The target is the Toprim domain of the recombination protein RecR from Pelodictyon phaeoclathratiforme: SVICVVESPVDMLAFEKTGHYKGLYHVLHGVISPLDGIGPDDIKVRELLLRFTMPQSPAVREVVLALNPTIEGETTALYLSKLLKPLGIHVTKIARGIP

The starting binder was an antibody Fv: VH: QVQLVQSGAEVKKPGASVKVSCKASGYTDDFSLINWMRQAPGQGLEWMGWISVYDRQIKYADKFQGRVTFTLDTSISTAYMELSRLRSDDTAVYYCARADWFENYFEYWGQGTLVTVSS VL: DVVMTQSPLSLPVTLGQPASISCRSSQSLVSINGVSKLHWYLQKPGQSPQLLIYKASNRASGVPDRFSGSGSGTDFTLKISRVEAEDVGVYYCMQDKYARTTFGQGTKLEIK

Predicted starting complex, target first:
């Protein structure tokens, strides 16, 4: 199965409204922002990792990164990509949130 | 094995500027925060701020805002700290230190650069 | 800014005896993932600081197991189970939970 990673619940709802995605979501509740003092331990990264390393159903093979097109969102997406790819997870980034 | 090598000691007069370099060798990643600290003689460590290798974002400690500038030259893996309008109480050893993956605890430190400000 | 308060500031210790250094922060250092963003450094005479303990309790590479860190939230402790001559120097706690990093004042450990 596939997990779509978003920054916030509002972003999840916006993505759901497209009607083209039927998979699971993971809400980070933030983005990495060194200027604001927000590191990986300050967002739900550990919880995301647990979804791949615990014996749970369904088996997750793919992550879609649907973060906002900001410096912080791009930074977070790249961080997650480098974290997840060594676990054998296929990582895709998509543009989102056109007003 | 990351090593940080800083430029040599400097003697400056009040009102001048100093620019300290910090060259990295070994593997580094794009998500490094290059931090600068100083330590006046017999005193504790004082954080001056950082510069992000990835996007050049900068955070200055309030005390140094307006007097300090951080820059990078990634073609030679070197960070710079420039402190202007020097005063005698800026006499200190200046350190660079590296934090990777947006962590900000410092596993690697430069050897320090003594800057002496005297008339 | 978060104030980091170390105690004691001067710590004379007999060789082979335990030592304990306290660090208290003015605000909680616990991240959303339960990680305490509190770190310990040792600056030996004439040297740059070196990382000893990160995230409250994890020993950095090459740090002997006689060093341990504990605590969470606002109260943290660094312990040395048996002080050796090479442990002489100034110990600093540091927080990176908030945007502006701050250090404690330092604890100078000396052999009596």
């Amino acid at each position: 199965s596939v997990i779509c990673v978003v920054e916030s619940p509002v972003d999840m709802l916006a993505f759901e409204k497209t009607g083209h995605y039927k998979g699971l979501y993971h809400v980070l509740h933030g983005v990495i922002s060194p200027l604001d003092g927000i590191g990986p331990d300050d967002i739900k990264v550990r919880e995301l990792l647990l979804r791949f390393t615990m014996p749970q159903s369904p088996a997750v093979r793919e992550v879609v990164l649907a973060l906002n097109p900001t410096i912080e969102g791009e930074t977070t997406a790249l961080y997650l990509s480098k974290l997840l790819k060594p676990l054998g997870i296929h990582v895709t980034k998509i543009a989102r949130g056109i007003p | 094995q990351v090593q940080l090598v800083q430029s040599g000691a400097e003697v400056k007069k009040p009102g001048a500027s100093v620019k300290v370099s910090c060259k990295a060798s070994g593997y580094t990643d794009d998500f490094s925060l290059i931090n600068w600290m100083r330590q006046a003689p017999g005193q504790g460590l004082e954080w001056m701020g950082w510069i992000s290798v990835y996007d050049r974002q900068i955070k200055y400690a309030d005390k140094f805002q307006g007097r300090v500038t951080f820059t990078l030259d990634t073609s030679i893996s070197t960070a710079y700290m420039e402190l202007s309008r020097l005063r005698s109480d800026d006499t200190a050893v200046y350190y660079c230190a590296r934090a990777d993956w947006f962590e900000n605890y410092f596993e690697y430190w430069g050897q320090g650069t003594l800057v002496t400000v005297s008339s | 800014d978060v104030v980091m308060t170390q105690s004691p500031l001067s710590l004379p210790v007999t060789l082979g005896q335990p030592a304990s250094i306290s660090c208290r922060s003015s605000q909680s250092l616990v991240s959303i993932n339960g990680v305490s963003k509190l770190h310990w450094y040792l600056q030996k005479p004439g040297q740059s600081p070196q990382l000893l303990i990160y995230k409250a309790s994890n020993r950095a590479s090459g740090v002997p197991d006689r060093f341990s860190g504990s605590g969470s939230g606002t109260d943290f402790t660094l312990k040395i189970s048996r002080v050796e001559a090479e442990d002489v120097g100034v110990y600093y706690c540091m927080q990176d939970k908030y945007a502006r990093t701050t250090f404690g004042q330092g604890t100078k450990l000396e052999i009596k």

Binder residues carry H: or L: for the heavy or light chain, and target residues have no prefix. Numbering is sequential along each chain and follows no antibody scheme.

The site was largely helical and had two parts. The heavy chain covered a mostly hydrophobic surface including Pro34, Leu35, Ile71, Thr75, Leu78 and Tyr79, while the light chain gathered around the acidic pair Asp41 and Asp42.

All structures and binding outcomes here were predicted by computer, not measured. Each variant was compared with its parent, the best design up to that point.

## Variant 1: H:Leu33

Tryptophan was put in place of H:Leu33, a CDR-H1 residue that rested against Pro34. The predicted effect was negative, and the parent was kept. The variant could not be placed reliably on the target, so crowding by the larger ring is only a possible explanation.

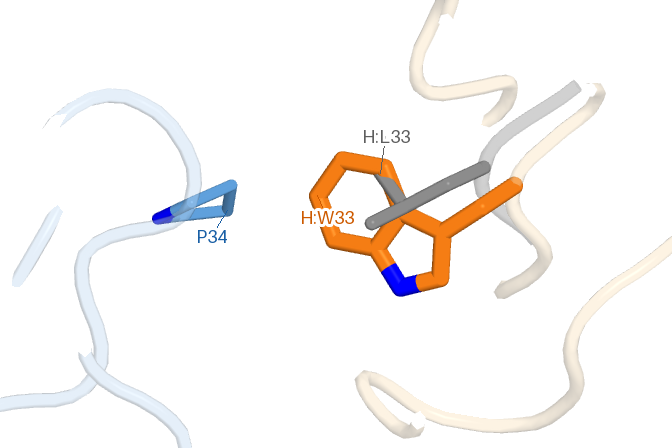
Tryptophan (orange) in place of H:Leu33 (gray), with target Pro34 (blue). Here and below, any dashes link polar atoms that lie close in one sampled model; only those that persist from model to model count as bonds in the text.

## Variant 2: H:Lys59

This variant had arginine in place of H:Lys59, which touched Leu35 from CDR-H2. The calculation disfavored it, and lysine stayed. No dependable structure emerged. Since both residues are positive, the cost may have come from arginine's broader end group.

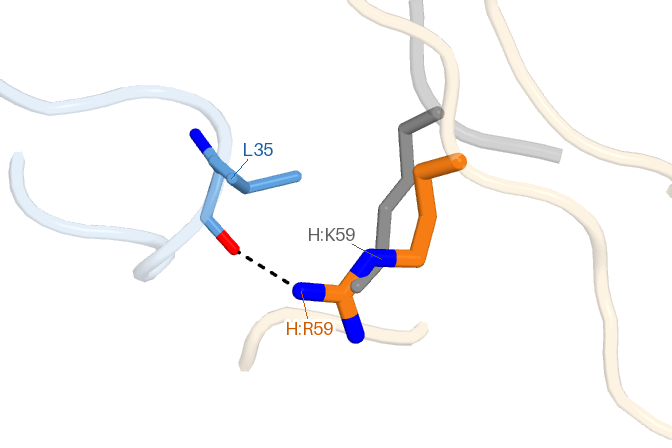
Arginine in place of H:Lys59, with target Leu35.

## Variant 3: L:Asn33

Leucine went in place of L:Asn33 in CDR-L1. The asparagine lay against Asp41 and Arg46, shared a backbone-to-backbone hydrogen bond with Asp41, and also bonded to the backbone of Ile43.

The replacement was predicted to weaken binding greatly and was dropped. Its contacts were uncertain. Leucine is close to asparagine in size but lacks the amide, which suggests that this charged neighborhood called for a polar side chain.

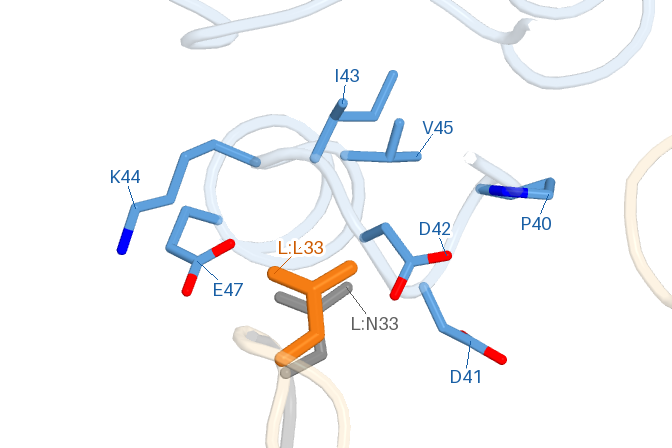
Leucine in place of L:Asn33, overlaid on the parent's pose, with target Pro40 through Val45 and Glu47.

## Variant 4: H:Phe31

Asparagine was tried in place of H:Phe31, the CDR-H1 residue that leaned on Leu78. Predicted binding diminished, so the parent stood. The model gave no trustworthy arrangement, but a small polar amide would plausibly be a poor partner for the hydrocarbon side chain of Leu78.

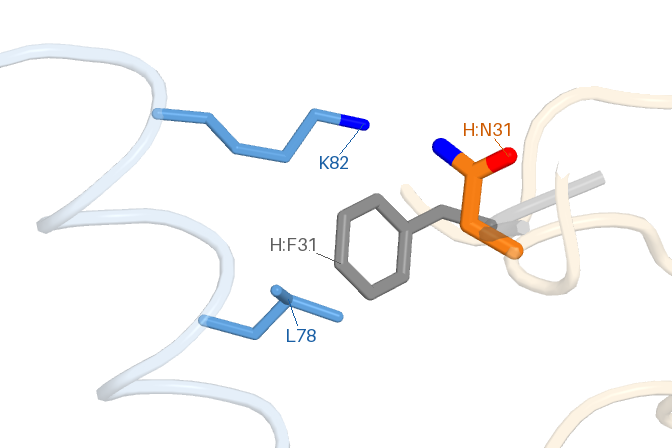
Asparagine in place of H:Phe31, with target Leu78 and Lys82.

## Variant 5: L:Lys37

Here asparagine stood in place of L:Lys37, which formed a salt bridge from CDR-L1 to Asp42. The predicted effect was strongly negative, and lysine was retained. Although the new geometry was unresolved, a shorter, neutral side chain cannot make that bridge. Losing positive charge beside the acidic pair was the likely cost.

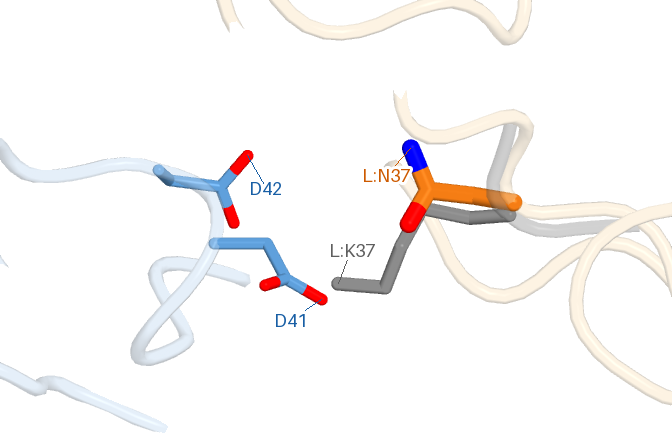
Asparagine in place of L:Lys37, overlaid on the parent's pose, with target Asp41 and Asp42.

## Variant 6: H:Trp101

In CDR-H3, arginine was put in place of H:Trp101, whose rings lay against Tyr79 and Lys82. The calculation heavily disfavored this variant, and it was set aside. With no reliable structure, one can only infer that exchanging an aromatic surface for a positive charge near Lys82 suited the site poorly.

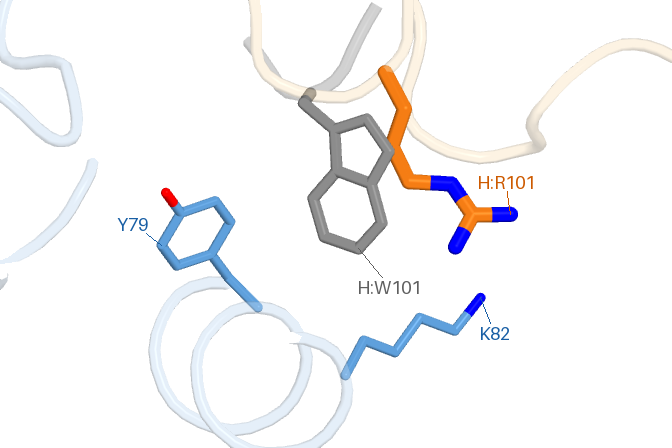
Arginine in place of H:Trp101, overlaid on the parent's pose, with target Tyr79 and Lys82.

## Variant 7: L:Asn33

Isoleucine was tried in place of L:Asn33, the contact to Asp41, Ile43 and Arg46. It was predicted to diminish binding sharply, and the parent was unchanged. The pose was uncertain. Like leucine, isoleucine offers no side-chain hydrogen bonds, so two different shapes pointed to the same need for polarity.

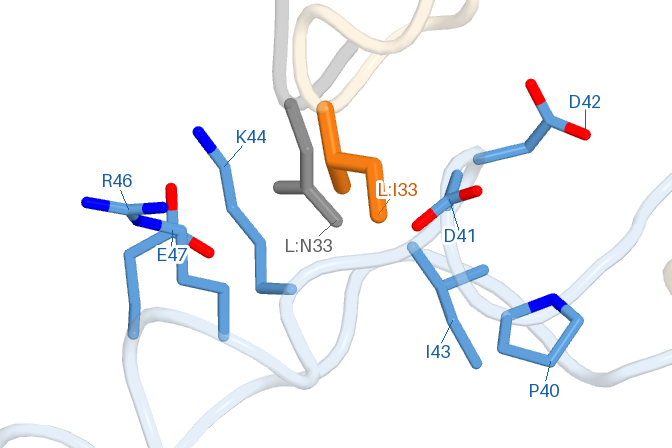
Isoleucine in place of L:Asn33, overlaid on the parent's pose, with target Pro40 through Lys44, Arg46 and Glu47.

## Variant 8: H:Trp50

This variant carried leucine in place of H:Trp50, which spanned Pro34 and Leu35 from CDR-H2. Binding was predicted to weaken, so tryptophan remained. New contacts could not be assigned. Leucine is also hydrophobic, but it may have been too small to cover both target residues as the broad indole did.

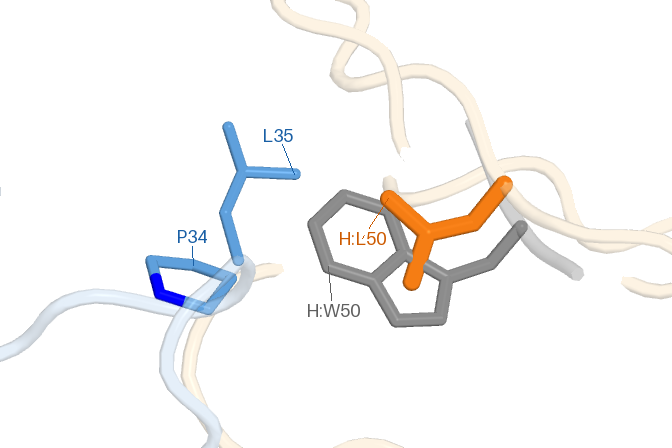
Leucine in place of H:Trp50, with target Pro34 and Leu35.

## Variant 9: L:Val35

Tyrosine went in place of L:Val35, another CDR-L1 residue touching Asp41. The calculation disfavored the replacement, and it was not kept. No clear pose was obtained, though a bulky ring may be hard to fit where several loop residues converge on one aspartate.

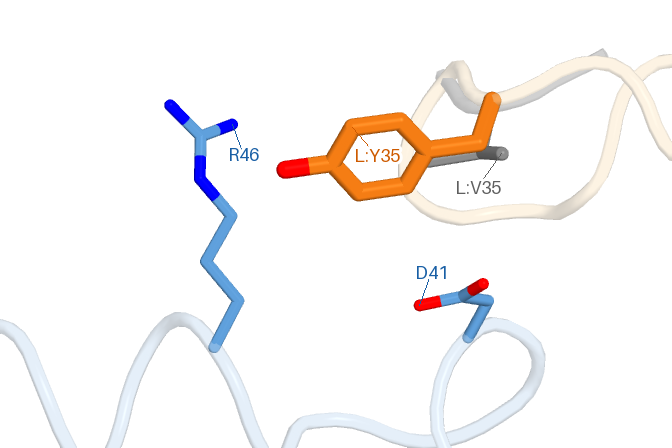
Tyrosine in place of L:Val35, with target Asp41 and Arg46.

## Variant 10: L:Ser31

Arginine was put in place of L:Ser31, which sat against Asp41 and hydrogen-bonded to its backbone. The predicted effect was negative, leaving serine in the parent. The structure was too uncertain to interpret. A compact hydrogen-bonding group may have mattered more here than added positive charge, even beside two acids.

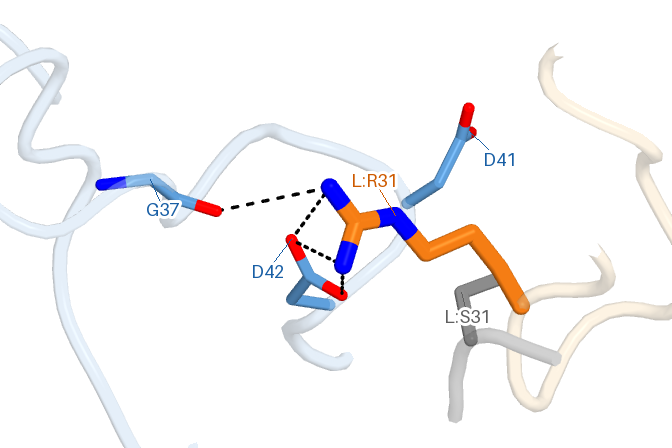
Arginine in place of L:Ser31, with target Gly37, Asp41 and Asp42.

## Variant 11: H:Trp101

Tyrosine was tried in place of H:Trp101, the neighbor of Tyr79 and Lys82. It was predicted to strengthen binding, and this variant became the parent.

The tyrosine lay against different partners, Pro34 and Thr75. Elsewhere, L:Ser31 traded its hydrogen bond to the Asp41 backbone for one to Asp42, L:Ala99 met Asp36, and H:Asp55 lost contact with Ile71. Together with the arginine result, this suggests that the position suited a neutral aromatic residue, with the smaller ring letting the interface settle differently.

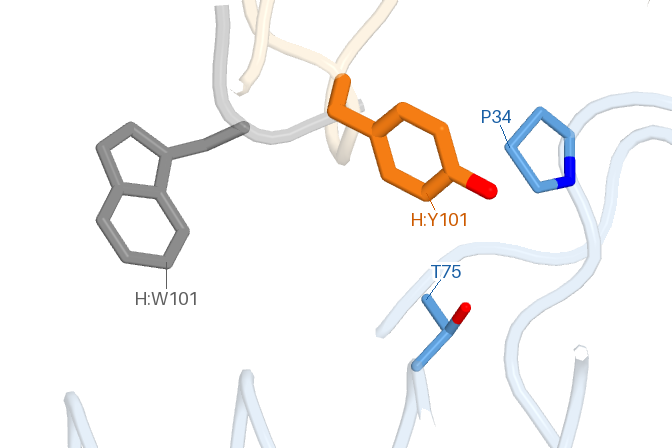
Tyrosine in place of H:Trp101, the earlier binder overlaid on the new pose, with target Pro34 and Thr75.

## Variant 12: L:Asn33

Proline went in place of L:Asn33, which in the current parent simply rested against Asp41. The calculation strongly disfavored it, and asparagine stayed. There was no dependable pose. Proline lacks a polar side chain, as leucine and isoleucine do, and its ring also removes the backbone NH and could distort the loop.

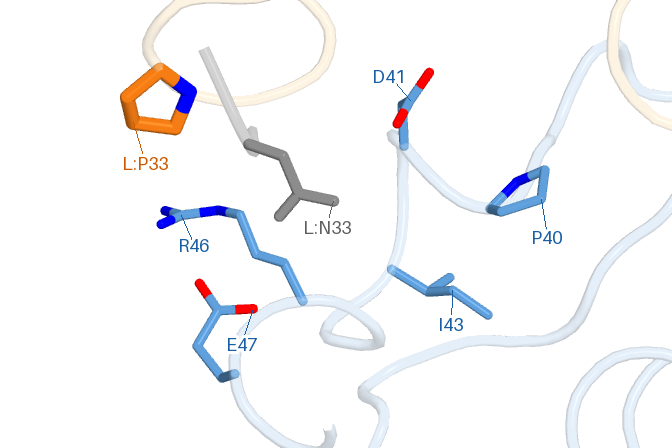
Proline in place of L:Asn33, overlaid on the parent's pose, with target Pro40, Asp41, Ile43, Arg46 and Glu47.

## Variant 13: H:Gln57

This variant had arginine in place of H:Gln57, a CDR-H2 residue touching Leu35. The replacement was predicted to boost binding and was carried forward alongside H:Tyr101.

Arginine kept the Leu35 contact, reached Ile71 and formed a salt bridge with Glu72. Nearby, H:Tyr54 shifted from Leu78 to Thr75. The gain probably reflected both parts of arginine: a long stem that can lie along hydrophobic residues and a charged tip that can meet an acid beyond them.

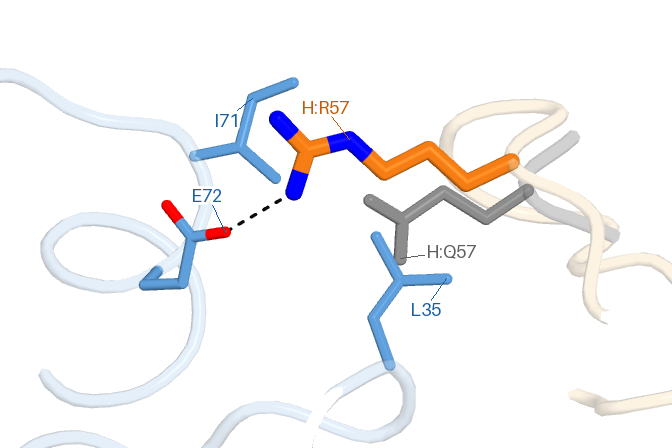
Arginine in place of H:Gln57, with target Leu35, Ile71 and Glu72.

## Variant 14: H:Phe31

Leucine was put in place of H:Phe31, which still contacted Leu78. The predicted effect was positive, making this the new parent.

Leucine preserved that contact, while H:Tyr54 gained packing against Glu74 and returned to Leu78. Given the asparagine result, the position seemed to need hydrophobic character without needing a ring. The smaller side chain may have left H:Tyr54 more room.

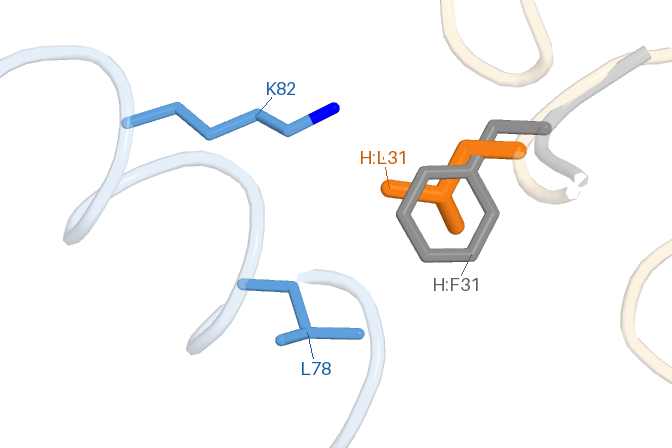
Leucine in place of H:Phe31, with target Leu78 and Lys82.

## Variant 15: L:Asn33

Arginine was tried in place of L:Asn33, which now both touched and hydrogen-bonded to Asp41. It was predicted to weaken binding, and the parent was kept.

Arginine lay against Asp41, made a backbone-to-backbone hydrogen bond with it and formed a salt bridge with Glu47, but it also approached the positive Lys44. At Asp42, L:Lys37 gained a salt bridge while L:Lys97 lost one. L:Ser31 moved its hydrogen bond back to the Asp41 backbone, and L:Ile32 lost Ile43. Repulsion and these shifts may have outweighed the new bridges. Arginine's polarity could explain why the penalty was milder than for the nonpolar replacements.

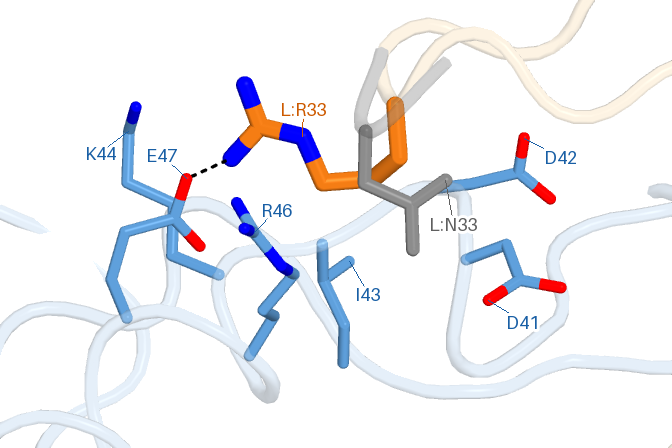
Arginine in place of L:Asn33, with target Asp41 through Lys44, Arg46 and Glu47.

## The best design and what the target favors

Variant 14 ranked highest: VH: QVQLVQSGAEVKKPGASVKVSCKASGYTDDLSLINWMRQAPGQGLEWMGWISVYDRRIKYADKFQGRVTFTLDTSISTAYMELSRLRSDDTAVYYCARADYFENYFEYWGQGTLVTVSS VL: DVVMTQSPLSLPVTLGQPASISCRSSQSLVSINGVSKLHWYLQKPGQSPQLLIYKASNRASGVPDRFSGSGSGTDFTLKISRVEAEDVGVYYCMQDKYARTTFGQGTKLEIK

It combined H:Leu31, H:Arg57 and H:Tyr101 with an unchanged light chain, and was predicted to bind far better than the start, through a confidently modelled interface.

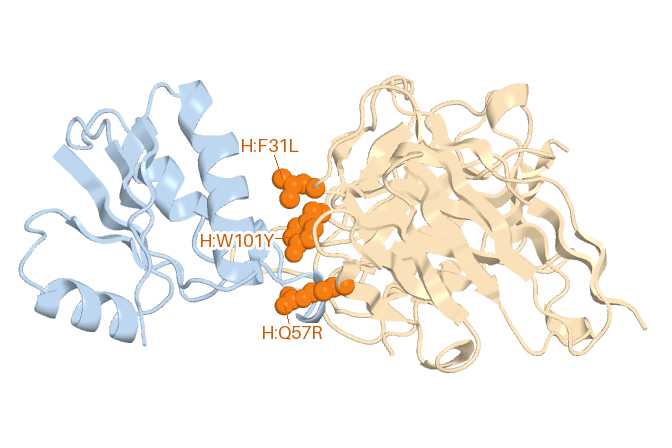
The whole final complex, with the target pale blue, the binder pale orange and the side chains that differ from the start as orange spheres.

On the hydrophobic surface, the predictions favored side chains matched in size as well as character: leucine at H:31 against Leu78, tryptophan at H:50 across Pro34 and Leu35, and tyrosine at H:101 against Pro34 and Thr75. Arginine at H:57 linked that surface to Glu72. H:Tyr54 and H:Phe102 also made broad contact, though neither was varied.

Around Asp41 and Asp42, the predictions favored compact residues, with polar serine at L:31, polar asparagine at L:33 and valine at L:35. L:Lys55 and L:Lys97 supplied the final salt bridges. Lysine was also strongly preferred to asparagine at L:37, although its bridge was absent from the final model.

The calculation most disfavored nonpolar residues at L:33, asparagine at L:37 and arginine at H:101. It also argued against large rings at H:33 or L:35, a small polar residue at H:31 and a smaller side chain at H:50. Despite the acids in the site, arginine was disfavored at H:59, L:31 and L:33 too, and was predicted to help only at H:57, where it combined hydrophobic contact with a salt bridge.